# Designing a minibinder against an LTXXQ motif family protein

A leucine set among acidic side chains was the most distinctive residue of the binding site on this target, an LTXXQ motif family protein from Marinoscillum. The site was helical, and its partner was a 67-residue minibinder. All structures and binding effects described here were predicted by a model, and none is an experimental finding.

Target sequence: MNALKVTMFAALICLGYQGMAQRGSFDPAERVSQEKQNVLESMEDLTEDQQVVIDQIYENHLEKVQEITASTDGPSPEVREKMMVINKEKNELMKDVLSDEQYAKYEQLIARKGRGPRGK

Starting binder: SEEERRLLKIVRRLARRVGFEDEIPAIFRELMRQGYSPYEIIIILINIIIELLDAMHRRRGRRPRPR

Computed backbone of the complex, before any changes:
Amino acid sequence: MNALKVTMFAALICLGYQGMAQRGSFDPAERVSQEKQNVLESMEDLTEDQQVVIDQIYENHLEKVQEITASTDGPSPEVREKMMVINKEKNELMKDVLSDEQYAKYEQLIARKGRGPRGK
Amino acid sequence: SEEERRLLKIVRRLARRVGFEDEIPAIFRELMRQGYSPYEIIIILINIIIELLDAMHRRRGRRPRPR
């Protein structure tokens, strides 16, 4: 019963939100999954072995995100601070895996928000 | 396999950053003895190294706590 309702709801959202989905903005775990997909798809020069290690880095990151969100009753300054710390840790892991040139591309990919205070 | 060999090169490189490289052969041998496949062992090693790198990065961001 719940699976049927979820499937029907997800289908409606997917059909109506293909170009306008903002699930990553509302759900930190969803945002992590979208970022991972964007990195793996946009960085054409990743080797197969780099991709495997990156998969594990993101799995580690996702686990931390889920622990933070499970241990609190919602957004708070504490949650924000913890999320910033683990994001920094993830980026340092990526820096260890990627070449300097690849890391620069990665930083640009994860900094994109469509719209930012800097604009350009 | 070739994939496993290349993966192990990355694992060793990352382990070097945390001073874990010398432990890898013994750990690999022990996990083989316990019945893990080479690919499973590589994934386990990656996760161990990720945890060690995280711990190392945290120490770099702060001075060690006084005792």

That leucine, the target's Leu93, lay near Glu89, Glu92 and Asp96, while a second target helix presented Val52, Val53, Gln56 and Asn60. The binder met this surface with its first and third helices. Each trial made one substitution in the template, meaning the best design up to that point.

## Trial 1: H57Q

His57, on the binder's third helix, hydrogen-bonded to and packed against the target's Glu92. With glutamine in its place, the design scored far below the template. The complex could not be modelled with confidence. Glutamine can donate hydrogen bonds, so the loss may reflect histidine's ring or its ability to take a positive charge.

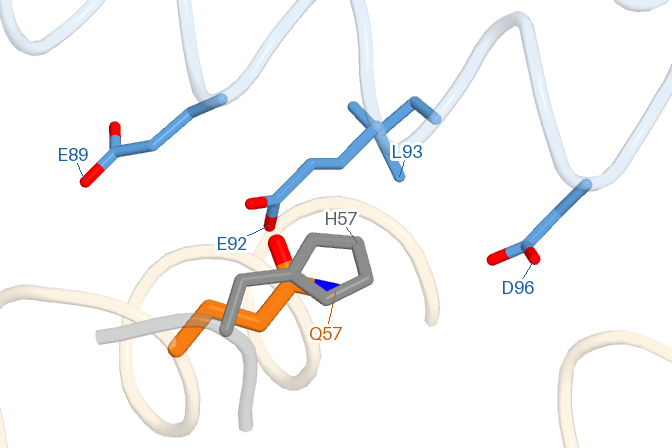
H57Q beside Glu89, Glu92, Leu93 and Asp96, with the old side chain gray, the new one orange and the target's residues blue. Each close-up shows one of several predicted models, with close polar atoms joined by dashes; a bond that most other predictions lack is treated as absent in the text.

## Trial 2: H57Y

Tyrosine next replaced the same histidine, the partner of the target's Glu92. This variant was predicted to bind worse. Again no reliable binding arrangement emerged, suggesting that a ring with a hydrogen-bond donor was not enough.

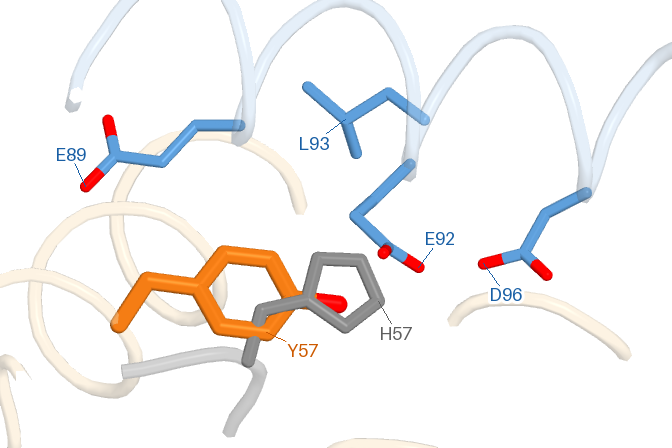
H57Y with the target's Glu89, Glu92, Leu93 and Asp96.

## Trial 3: G61R

The binder's Gly61, at the end of the third helix, had no lasting contact with the target. Arginine there was predicted to be helpful, and the variant became the template. Arg61 formed salt bridges with the target's Glu89 and Glu92, probably because its long, positive side chain could reach acids that glycine could not.

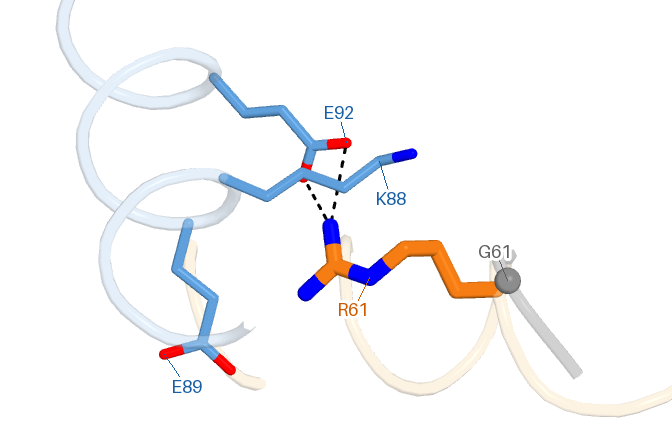
G61R near the target's Lys88, Glu89 and Glu92.

## Trial 4: L53I

Leu53 of the binder rested against the target's Leu93. Changing it to its isomer isoleucine was predicted to be very harmful. The variant's position on the target was uncertain. Isoleucine branches closer to the backbone, which may have spoiled the fit or strained the helix.

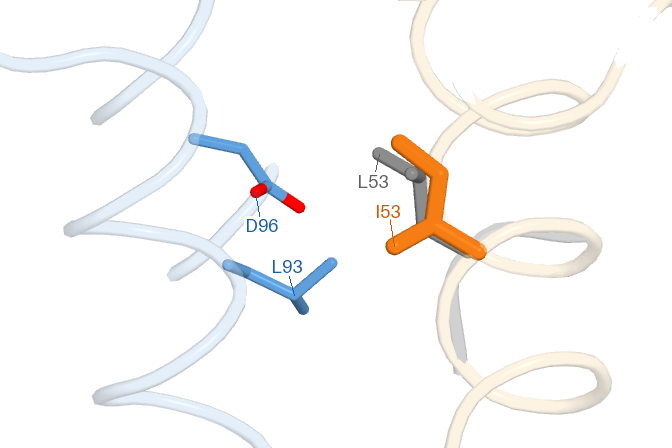
L53I laid onto the earlier pose, with the target's Leu93 and Asp96.

## Trial 5: H57M

In this template, the binder's His57 packed against Glu92 and hydrogen-bonded to both Glu92 and Asp96. The methionine variant scored far lower. The binder shifted, and Met57 lay against the target's Lys88 and Glu92 without either hydrogen bond. Nonpolar contact was apparently a poor exchange beside these acids.

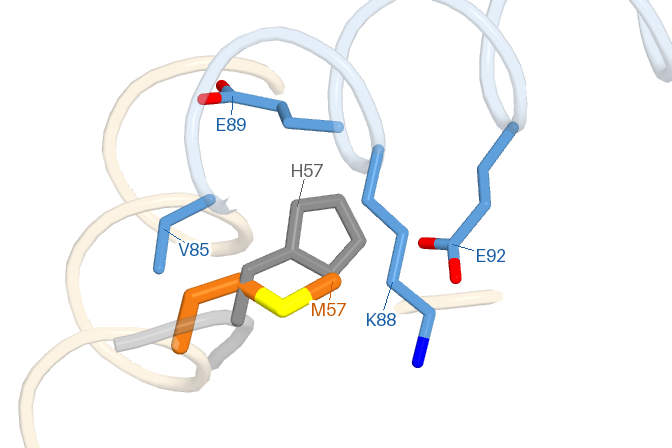
H57M with the old binder laid onto the new pose, near the target's Val85, Lys88, Glu89 and Glu92.

## Trial 6: R61Y

The binder's Arg61, which paired with Glu89 and Glu92, was changed to tyrosine. Predicted binding became much worse. Tyr61 found no stable partner on the target. Together with the glycine comparison, this suggested that the position rewarded charge and reach more than bulk.

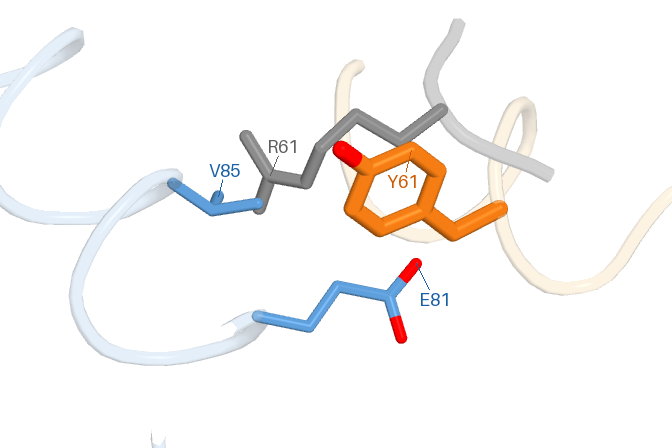
R61Y with the old binder laid onto the new pose, near the target's Glu81 and Val85.

## Trial 7: R58F

Arg58 of the binder made a salt bridge with the target's Glu89 but also sat near the positive Lys64. Phenylalanine here scored far below the template. No trustworthy model of the complex resulted. Losing the salt bridge plausibly outweighed any relief from repulsion.

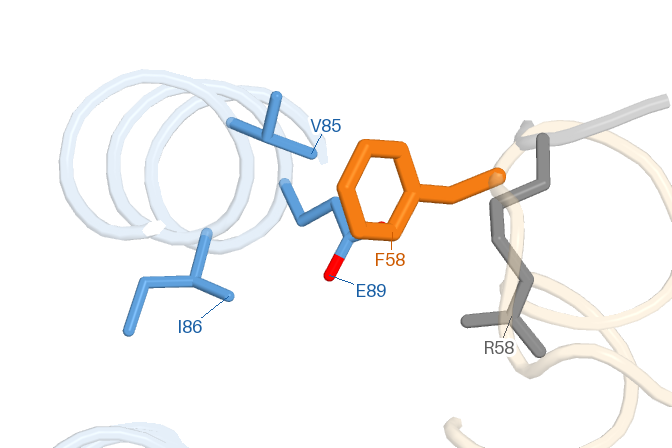
R58F laid onto the earlier pose, with the target's Val85, Ile86 and Glu89.

## Trial 8: I46L

Ile46, earlier in the binder's third helix, packed against the target's Val53 and Gln56. The leucine variant was predicted to bind worse. Leu46 kept both partners, but the binder's Ile10 lost touch with Gln50, and His57 lost its hydrogen bond to Glu92. The altered shape may have disturbed how the binder sat.

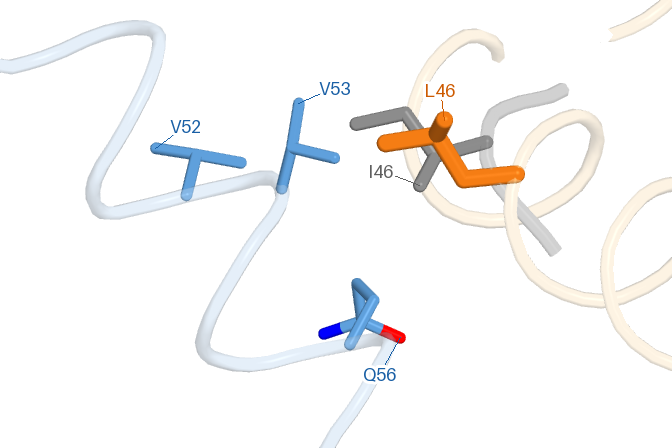
I46L facing the target's Val52, Val53 and Gln56.

## Trial 9: N47H

The binder's Asn47, hydrogen-bonded to the target's Gln56, became histidine. This design scored above the template and replaced it. His47 showed no consistent target contact in this model, and His57 lost its hydrogen bond to Glu92, so the contacts did not explain the gain.

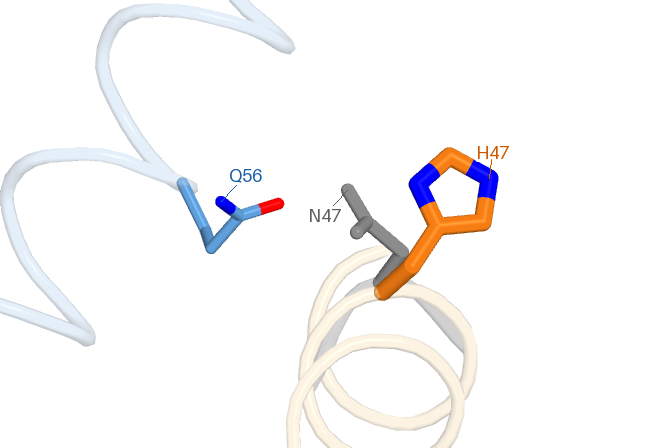
N47H beside the target's Gln56.

## Trial 10: I10L

On the binder's first helix, Ile10 touched the target's Gln50 and Val53. Leucine was predicted to bind better and was carried forward. Leu10 kept these contacts and also reached Asp49, although the binder's Arg13 lost a hydrogen bond to the backbone of Val97. Leucine's more distant branch may have filled the space better, and it generally suits helices.

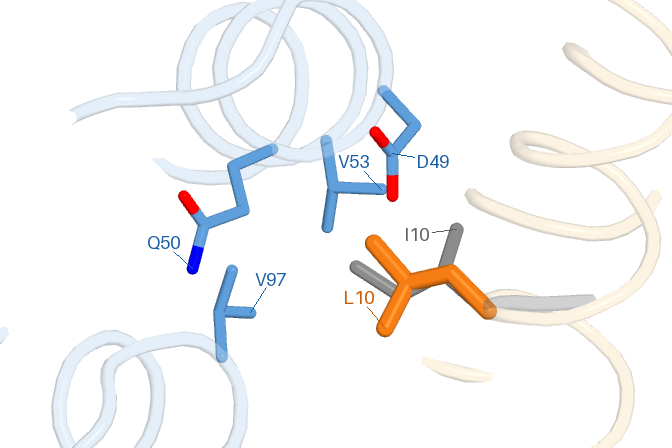
I10L among the target's Asp49, Gln50, Val53 and Val97.

## Trial 11: R63E

Arg63 lay in the loop after the binder's third helix, with no persistent target contact. Reversing its charge with glutamate was predicted to be harmless but no improvement, so the template stayed. Glu63 also had no regular partner, which likely explained the indifference.

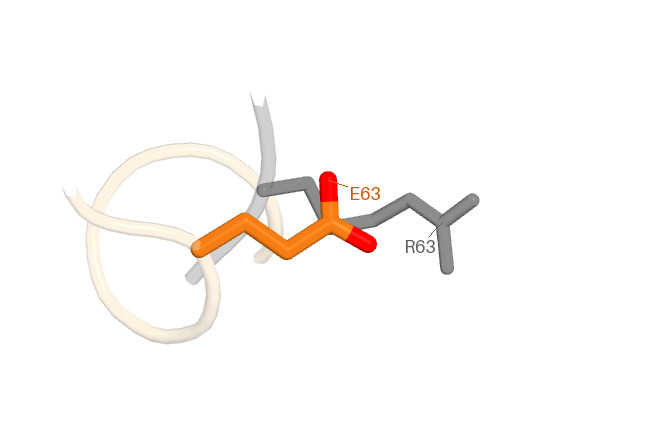
R63E, with no target residue close enough to be drawn.

## Trial 12: D54I

The binder's Asp54 hydrogen-bonded to Asn60, formed a salt bridge with Lys64 and touched Leu93, while lying near the negative Glu89. Isoleucine scored above it, giving a new template. Ile54 packed against the target's Glu89 and Leu93. Elsewhere, the binder's Glu51 gained a hydrogen bond to Asn60, and Leu53 lost contact with Asp96. Removing a repulsion and placing a hydrophobic group beside Leu93 probably more than repaid the lost salt bridge.

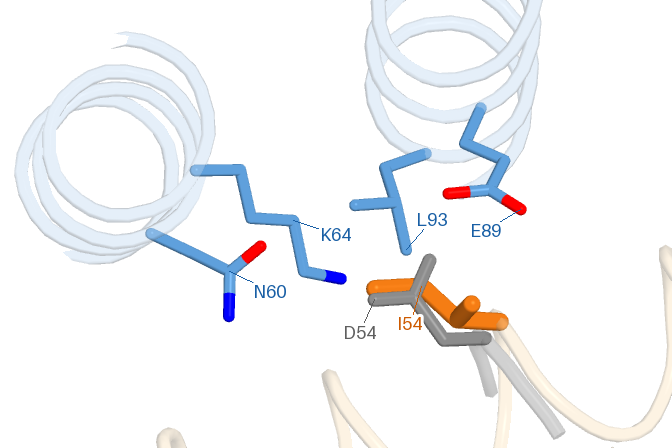
D54I among the target's Asn60, Lys64, Glu89 and Leu93.

## Trial 13: L7I

Leu7, on the binder's first helix, lay against the target's Asp49 and Val52. The isoleucine variant scored about level with the template and was not kept. Ile7 touched the same residues, so this spot seemed to accept either shape.

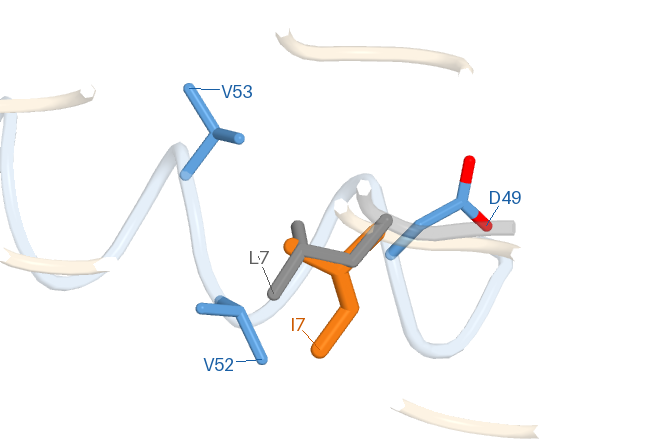
L7I near the target's Asp49, Val52 and Val53.

## Trial 14: R6M

The binder's Arg6 only grazed the target's Asp49. Substituting methionine left predicted binding essentially unchanged, and arginine stayed. Met6 was just as marginal, suggesting that the positive charge had contributed little.

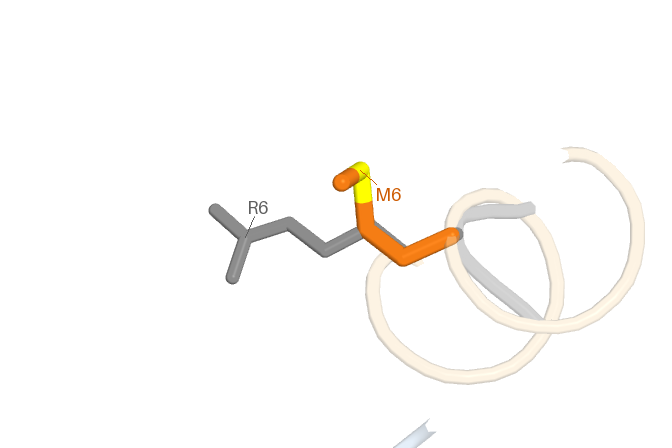
R6M, with no target residue near enough to appear.

## Trial 15: I50Q

Ile50 of the binder spanned both target helices, packing against Gln56, Ile57, Asn60 and Leu93. Glutamine was predicted to be strongly harmful. Gln50 hydrogen-bonded to Asn60 and still touched Leu93, but lost Gln56 and Ile57. The binder moved, and its Ile54 came away from Leu93. A polar amide was probably ill suited to this hydrophobic center.

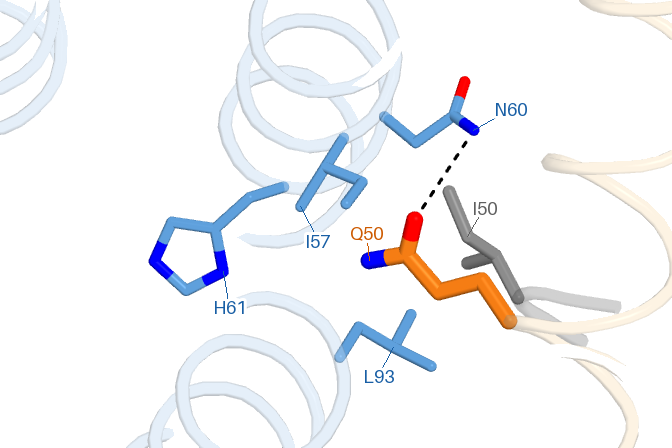
I50Q with the old binder laid onto the new pose, near the target's Ile57, Asn60, His61 and Leu93.

## Trial 16: H57R

The binder's His57 now packed against Glu92 and hydrogen-bonded to Asp96. With arginine there, the design scored about the same, and histidine was retained. Arg57 kept the Glu92 contact and formed a salt bridge with Asp96. Unlike glutamine, tyrosine and methionine, both tolerated residues can carry a positive charge, a plausible common requirement, though the templates differed.

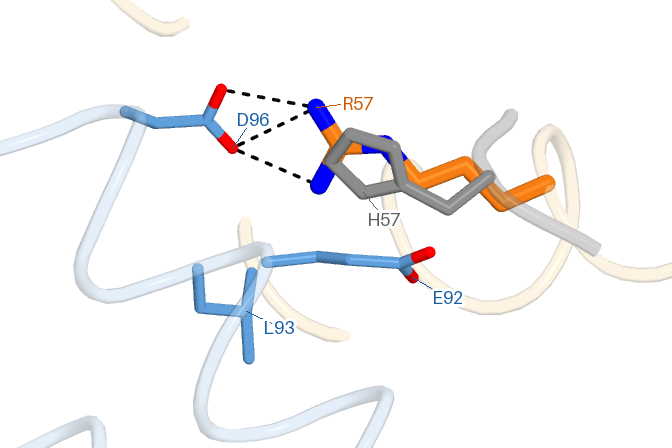
H57R with the target's Glu92, Leu93 and Asp96.

## Trial 17: R17N

Arg17, on the binder's first helix, formed a salt bridge with the target's Asp96. Asparagine was predicted to be neither helpful nor harmful and was not adopted. Asn17 made no regular target contact, so the bridge appeared dispensable, perhaps because His57 also engaged Asp96.

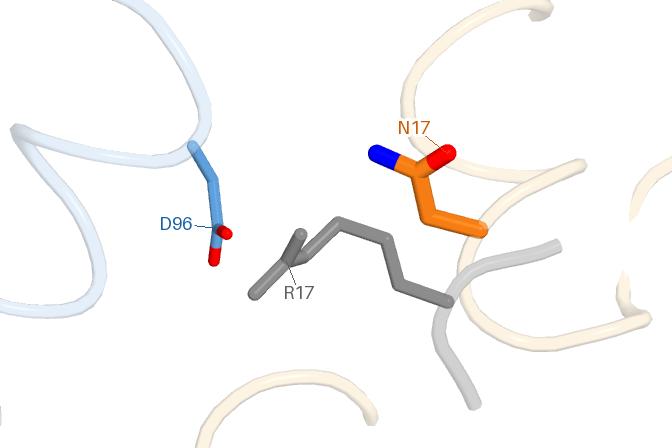
R17N beside the target's Asp96.

## The resulting design

The best design was the template from trial 12, carrying G61R, N47H, I10L and D54I. It scored far above the starting binder, and its interface was predicted with confidence. In this final model, His47 did pack against and hydrogen-bond to the target's Gln56.

Final binder: SEEERRLLKLVRRLARRVGFEDEIPAIFRELMRQGYSPYEIIIILIHIIIELLIAMHRRRRRRPRPR

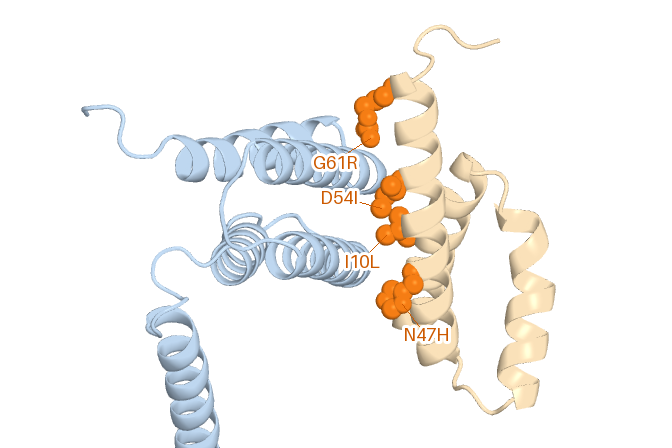
The final complex, with the target pale blue, the binder pale orange and the side chains that differ from the start as orange spheres.

## What this target wants from a binder

The predictions favored a hydrophobic center, with the binder's Ile50, Leu53 and Ile54 gathered on the target's Leu93, and its Leu10 and Ile46 on Val53. Shape counted as well as hydrophobicity: leucine was preferred at binder positions 10 and 53, and isoleucine at 46.

Facing the target's acidic Glu89, Glu92 and Asp96, they favored arginine at binder positions 58 and 61 and histidine or arginine at 57. Histidine was also preferred to asparagine at 47, for unclear reasons. Positions 6, 7, 17 and 63 tolerated the one substitution tried at each.

The choices to avoid, on these predictions, were a polar residue at 50, aspartate at 54 near the target's Glu89, and uncharged replacements for the side chains at 57, 58 and 61.